# Nanobody design against a MarR family regulator

The target is a MarR family winged helix-turn-helix transcriptional regulator from Pseudomonadota.

Target sequence: MAEHIADPEADRTLTLAGDLRVALGAVIRRLRDQANPGDLTWSQKSVLSRIEREGPATISALARAEGVRPQSMGATVSGLETAGWLHGAPDPNDGRQTVLSLTPACVDMIRA

Starting nanobody, numbered sequentially along the chain: EVQLVESGGGLVQAGGSLRLSCVASGIDVDKYLLAWYRQPPGNERDWVATIYLRFPRYADSVKGRFTVSRDNAKNTLYLQMNSLEPEDTATYYCWDGYNNIWGQGTLVTVSS

In silico complex, binder last:
């Protein structure tokens, strides 16, 4: 039985392995985005799927849920709006924020 | 052309109920971002409720008393208003948030 023992070398190795996994994930995501420029990126697909499952959301709520900075989410959302998959409207509770929803074309695509 | 036609307004005593209808043409109510707004006499237009797919949202002032819904077969958006108060007196408007199209409004008067 492998016992979990407080071992400074093993704990540092686990931390480094976790950091490498995160860094590799970011690289893989970037490569997939570049390899399919006409298709939606993984980040874009994740955003569309989340809005479909959970309803309209602000950029800040999406950024928190997807684990990215608001600036990165802003870029992802902008690409989806330009492509015709997302629509932004002012939040009725805070007109300074934008609430994102799927366009009718996106809903049609998901239902097909 | 997109058109929204509200109906169902009228005079009702405080504590009463009323159901508003918004018949849509040119869009499908089941995949568009749709909302109810109201404009009290001499005041600005206020958000009341939004429905997007299966996700309703409500202003705090109407939560628990009003219910937004739709009938896809009739392509109609509804606002069920219960426990009406004189402060609910307003012209109620249906709004298509994707095309930014408004209906003509229907007047609701709640008397003491």
């Amino acid at each position: 039985m492998a016992e979990h023992i407080a071992d400074p070398e093993a704990d540092r190795t686990l931390t480094l392995a976790g950091d490498l996994r995160v860094a590799l994930g970011a690289v893989i995501r970037r490569l997939r985005d570049q390899a399919n420029p006409g298709d939606l990126t993984w980040s874009q697909k994740s955003v569309l799927s989340r809005i479909e499952r959970e309803g309209p959301a602000t950029i800040s709520a999406l950024a928190r849920a997807e684990g990215v900075r608001p600036q990165s989410m802003g870029a992802t959302v902008s690409g989806l709006e330009t492509a015709g998959w997302l629509h932004g409207a002012p939040d009725p509770n805070d007109g300074r924020q934008t609430v994102l929803s799927l366009t009718p074309a996106c809903v049609d695509m998901i239902r097909a | 052309e997109v058109q929204l036609v509200e109906s169902g307004g009228g005079l009702v005593q405080a504590g009463g109920s009323l159901r508003l209808s918004c018949v849509a043409s040119g869009i499908d109510v089941d995949k568009y971002l749709l909302a109810w707004y109201r404009q009290p006499p001499g005041n600005e237009r206020d958000w009341v409720a939004t429905i997007y797919l299966r996700f309703p949202r409500y202003a705090d002032s109407v939560k628990g008393r009003f219910t937004v819904s739709r009938d896809n077969a009739k392509n109609t958006l509804y606002l069920q208003m219960n426990s009406l108060e004189p402060e609910d007196t307003a012209t109620y408007y249906c709004w298509d948030g994707y095309n930014n199209i408004w209906g003509q409004g229907t007047l609701v008067t709640v008397s003491s």

None of these binders has been made or tested; all structures and binding effects are predictions.

## 1. L33F and Y52Q

Against the starting design, our first reference, L33F with Y52Q is predicted to give a better binder. In CDR1, L33 only grazes the target, whereas F33 rests on target P56, V99 and S101. In CDR2, Q52 keeps the tyrosine's hydrogen bond to the target's L102 backbone but leaves S101. The larger ring at 33 may fill this surface better, although the pose also shifts and neither mutation is isolated here. Both carry forward.

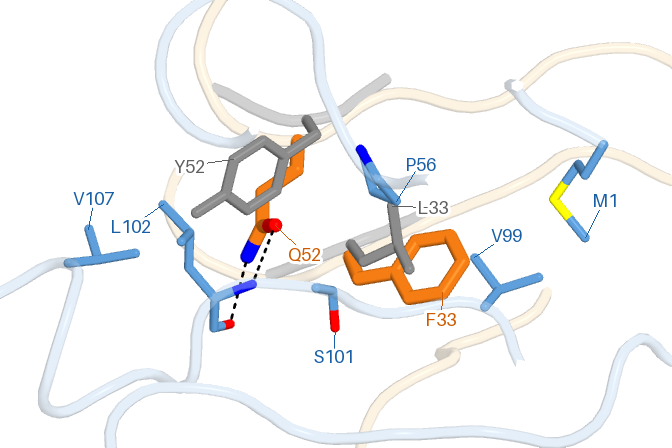
L33F and Y52Q near target P56, V99, S101 and L102, with the old binder overlaid on the new pose (old side chains gray, new orange, target blue). The close-ups each come from a single predicted structure, whose polar contacts are dashed; some don't hold up in repeat predictions, and the text doesn't count them.

## 2. L53D

L53D may render the binder far less potent than the reference. In CDR2, L53 lies against target E52 and V107. Aspartate forms a salt bridge with target R111, but gives up that packing and brings negative charge close to E52, which probably outweighs the gain. L53 stays.

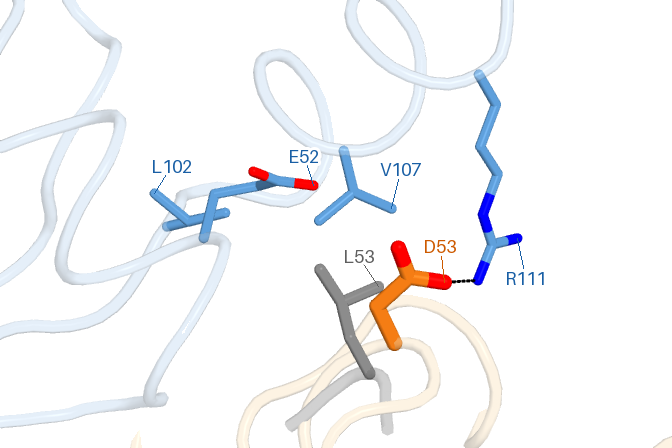
L53D with target E52, V107 and R111.

## 3. Y32K and T50V

As a result of Y32K and T50V, predicted affinity falls sharply. In the reference, Y32 in CDR1 contacts target P104, and T50 in CDR2 contacts target P56. The variant cannot be placed reliably on the target, so contacts cannot explain the loss or assign it to either mutation. Both are dropped.

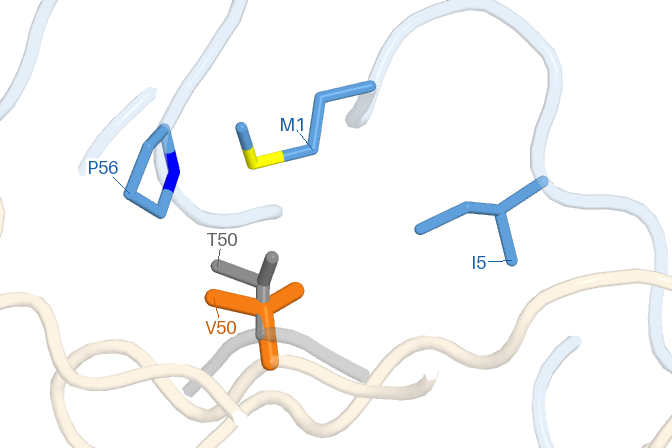
T50V near target P56, with the variant overlaid on the earlier design's pose.

## 4. G97S

Introducing G97S into CDR3 increases predicted affinity. Glycine only brushes target H87 and A89, while serine hydrogen-bonds to H87 through both backbone and side-chain contacts. A small polar residue seems well suited to this strand. The pose shifts too: framework W47 settles on target P92 and N93, replacing contacts from binder Y37 and R45. This design becomes the reference.

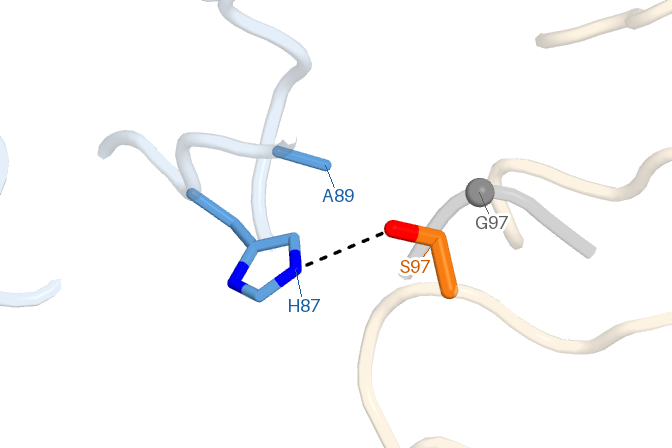
G97S beside target H87 and A89.

## 5. F55Y

With F55Y in CDR2, the binder is expected to bind more weakly than the reference. F55 lies along target E52, R53, E54 and G55. Tyrosine adds a hydrogen bond to the R53 backbone but loses G55, suggesting that the longer side chain sits less snugly. The reference stands.

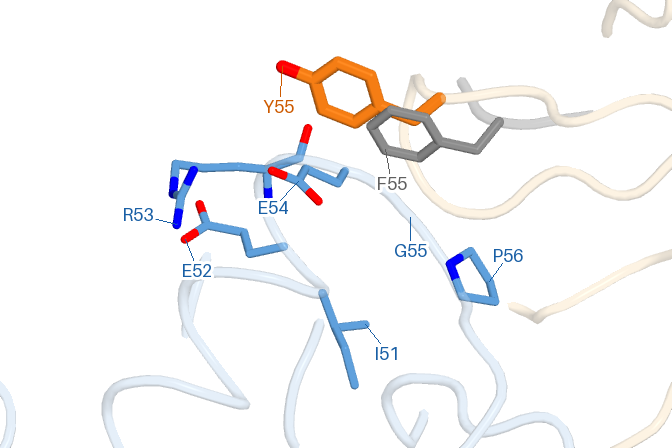
F55Y along target E52 to G55.

## 6. F55H

Following F55H, the complex shows improved predicted binding. Histidine retains the phenylalanine's packing on target R53, E54 and G55 and hydrogen-bonds to the backbone of E52 and R53. Neighboring binder R54 also gains a salt bridge with E52. A compact polar ring can plausibly satisfy the exposed backbone at this helix end without sacrificing fit. H55 joins the reference.

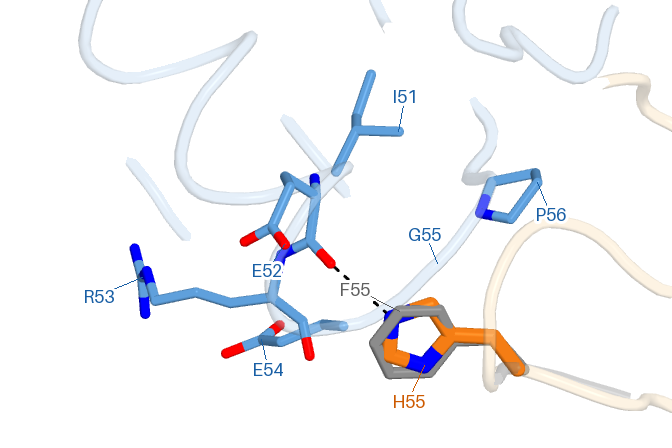
F55H along target E52 to G55.

## 7. F33L and Q52Y

Against the reference, reverting both F33L and Q52Y is predicted to leave a much poorer binder. L33 keeps target P56 but loses V99 and S101. Y52 reaches S101 and preserves the hydrogen bond to the target's L102 backbone, yet this does not appear to compensate. F33 and Q52 remain.

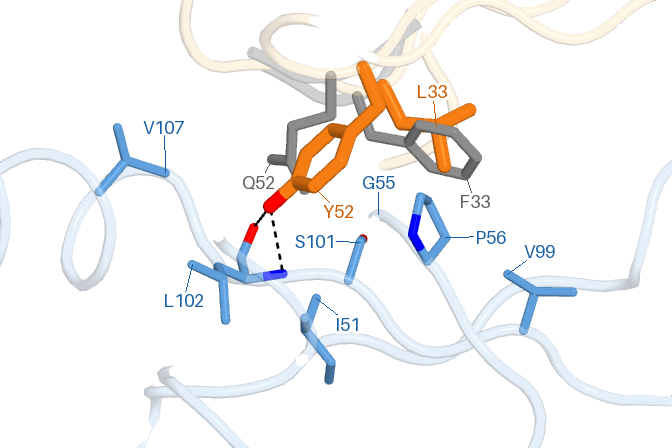
F33L and Q52Y with target P56, V99, S101 and L102.

## 8. F33Y

F33Y may leave the binder about as potent as the reference. Tyrosine still covers target P56 and S101, though no longer V99. The aromatic ring seems to be what matters, with the hydroxyl adding no evident benefit. F33 is retained.

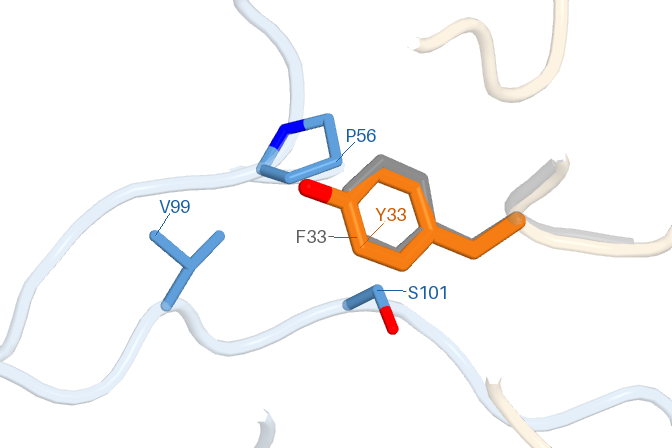
F33Y with target P56, V99 and S101.

## 9. K31N

As a result of K31N in CDR1, computed affinity decreases. K31 leans on target V107 and forms a salt bridge with D108. Asparagine keeps V107 and adds P104, but offers D108 only a neutral hydrogen bond, probably a weaker substitute for the charge pair. K31 stays.

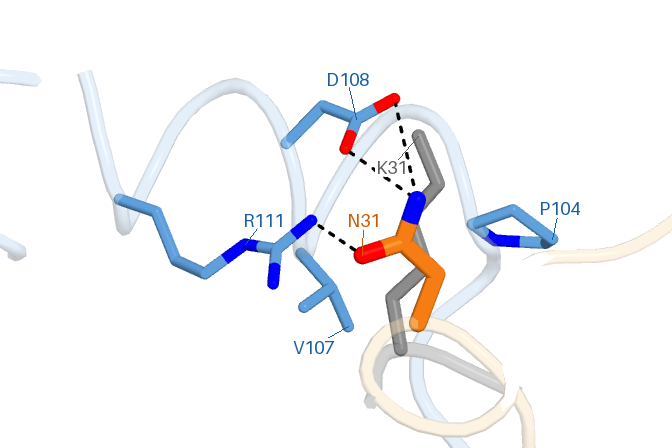
K31N near target P104, V107 and D108, with the old binder overlaid on the new pose.

## 10. K31R and F33L

Introducing K31R with F33L greatly reduces predicted affinity. Arginine preserves the lysine's contact with target V107 and its salt bridge with D108, while L33 loses target V99. Keeping the positive charge is not enough in this pair, but the step cannot separate the two effects. Neither mutation is kept.

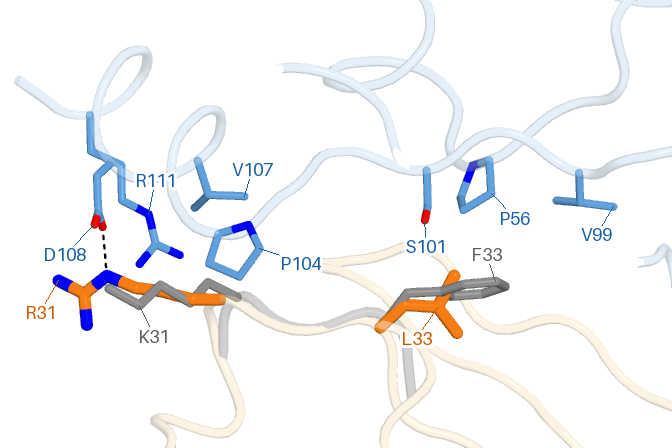
K31R and F33L with target P56, V99, S101, V107 and D108.

## 11. R54K

With R54K in CDR2, the binder is expected to bind about as strongly as the reference. The arginine's salt bridge with target E52 disappears, and lysine finds no lasting contact. That bridge therefore seems to contribute little, perhaps because water competes for it. The reference keeps R54.

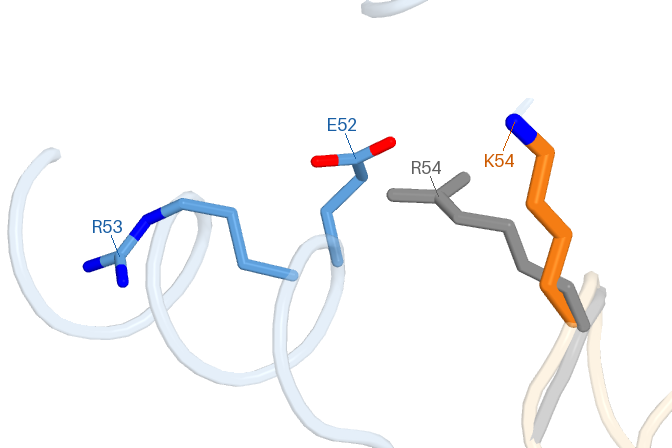
R54K near target E52 and R53.

## 12. Y98F

Following Y98F in CDR3, predicted binding is essentially unchanged. Both rings sit against target H87, T103 and P104, so the hydroxyl appears dispensable. Y98 is retained.

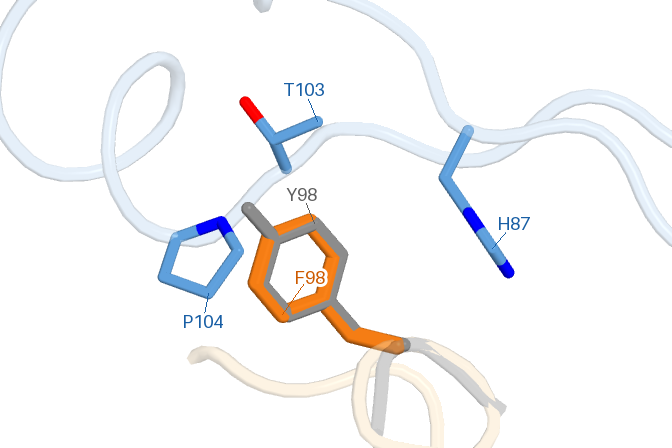
Y98F with target H87, T103 and P104.

## 13. S97R

Against the reference, S97R is predicted to give a far poorer binder. Arginine trades the serine's hydrogen bonds to target H87 for packing on H87 and A89 and bonds to the backbone of A89 and V99. Binder R57 gains a salt bridge with target D91, but binder F33 loses target V99 and binder Q52 loses target P56. The long side chain may be disturbing the central packing. S97 stays.

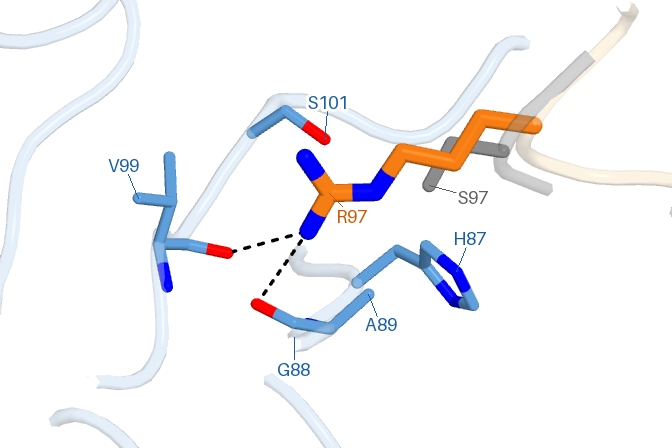
S97R with target H87, A89 and V99.

## 14. R57H

R57H in CDR2 may make the binder much less potent than the reference. Arginine only skims target P56, and histidine has no persistent contact. So small a change in contacts does not explain the loss. R57 stays.

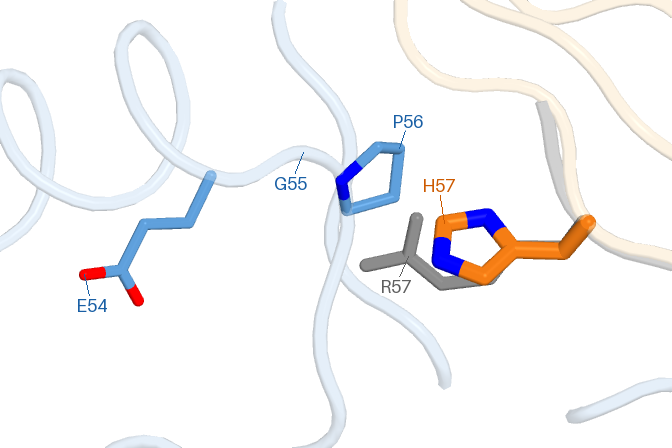
R57H near target E54, G55 and P56.

## 15. T50A

As a result of T50A, predicted affinity drops steeply. T50 makes only glancing contact with target P92, which alanine loses. The interface again offers little explanation; threonine might instead support the shape of CDR2. The mutation is discarded.

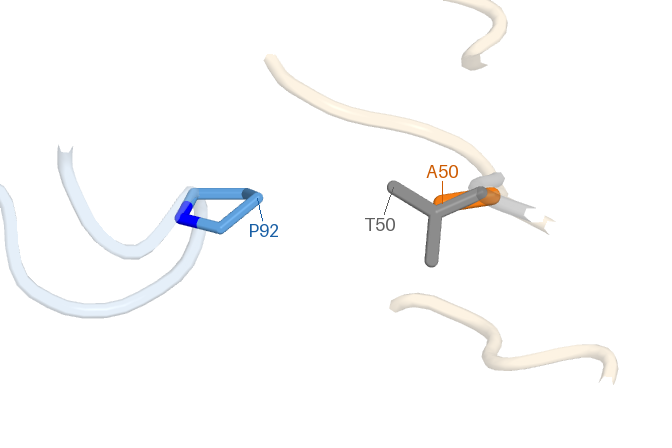
T50A near target P92.

## 16. F33L

Introducing F33L alone lowers predicted affinity. Leucine holds target P56 and S101 but loses V99, and binder Q52 slips off P56, supporting the case for an aromatic ring at 33. The loss is smaller than in steps 7 and 10, so Q52Y and K31R probably carry costs of their own, at least alongside L33. F33 remains.

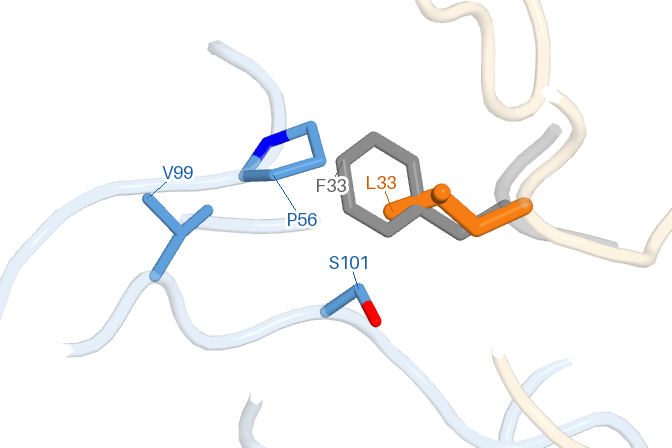
F33L with target P56, V99 and S101.

## 17. T50V and S97L

With T50V and S97L, the binder is expected to bind far more weakly than the reference. L97 replaces the hydrogen bonds to target H87 with packing on A89, V99 and S101, while V50 grazes target P56 instead of P92. The pose shifts, and despite new contacts elsewhere, binder F33 loses target V99 and binder W47 loses target P92 and N93. Either mutation could be responsible, and neither is kept.

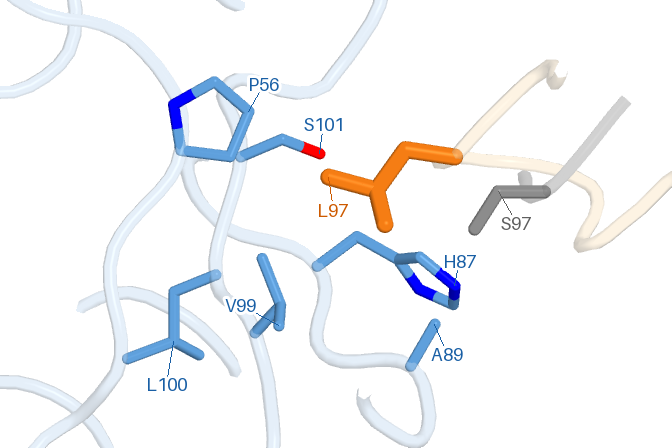
S97L with target H87, A89, V99 and S101.

## The best design and what the target favors

The best design comes from step 6 and carries L33F, Y52Q, F55H and G97S. It is predicted to bind far better than the starting design, with a confidently modelled interface.

Final sequence: EVQLVESGGGLVQAGGSLRLSCVASGIDVDKYFLAWYRQPPGNERDWVATIQLRHPRYADSVKGRFTVSRDNAKNTLYLQMNSLEPEDTATYYCWDSYNNIWGQGTLVTVSS

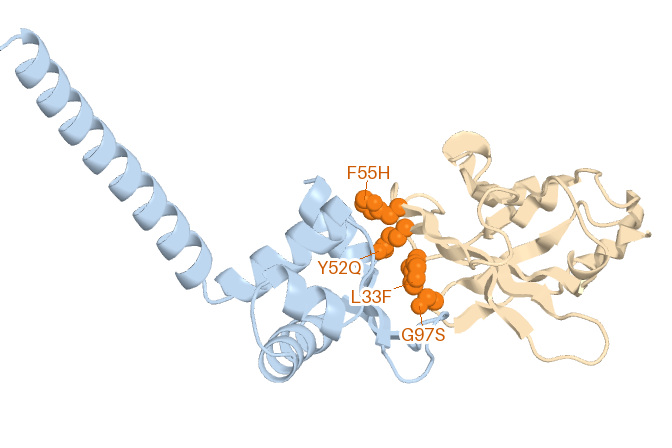
The final complex, with the target pale blue, the binder pale orange and side chains that differ from the start as orange spheres.

At the center, the predictions favor an aromatic ring at binder position 33 over target P56 and S101, with glutamine at 52 bonding to the target's L102 backbone. On either side they favor compact hydrogen-bonding residues: histidine at 55 for the backbone of target E52 and R53, and serine at 97 for target H87. Around target V107 and D108, they favor leucine at 53 and lysine at 31.

Binder position 98 accepts either tyrosine or phenylalanine, and 54 either arginine or lysine. Binder D30, Y32 and W47 contact target R111, P104 and the P92 loop, respectively, but none was varied alone.

The predictions argue against aspartate at binder position 53, asparagine at 31, leucine at 33, tyrosine at 55 and bulky residues at 97. They also favor leaving binder T50 and R57 intact, however slight their contacts appear.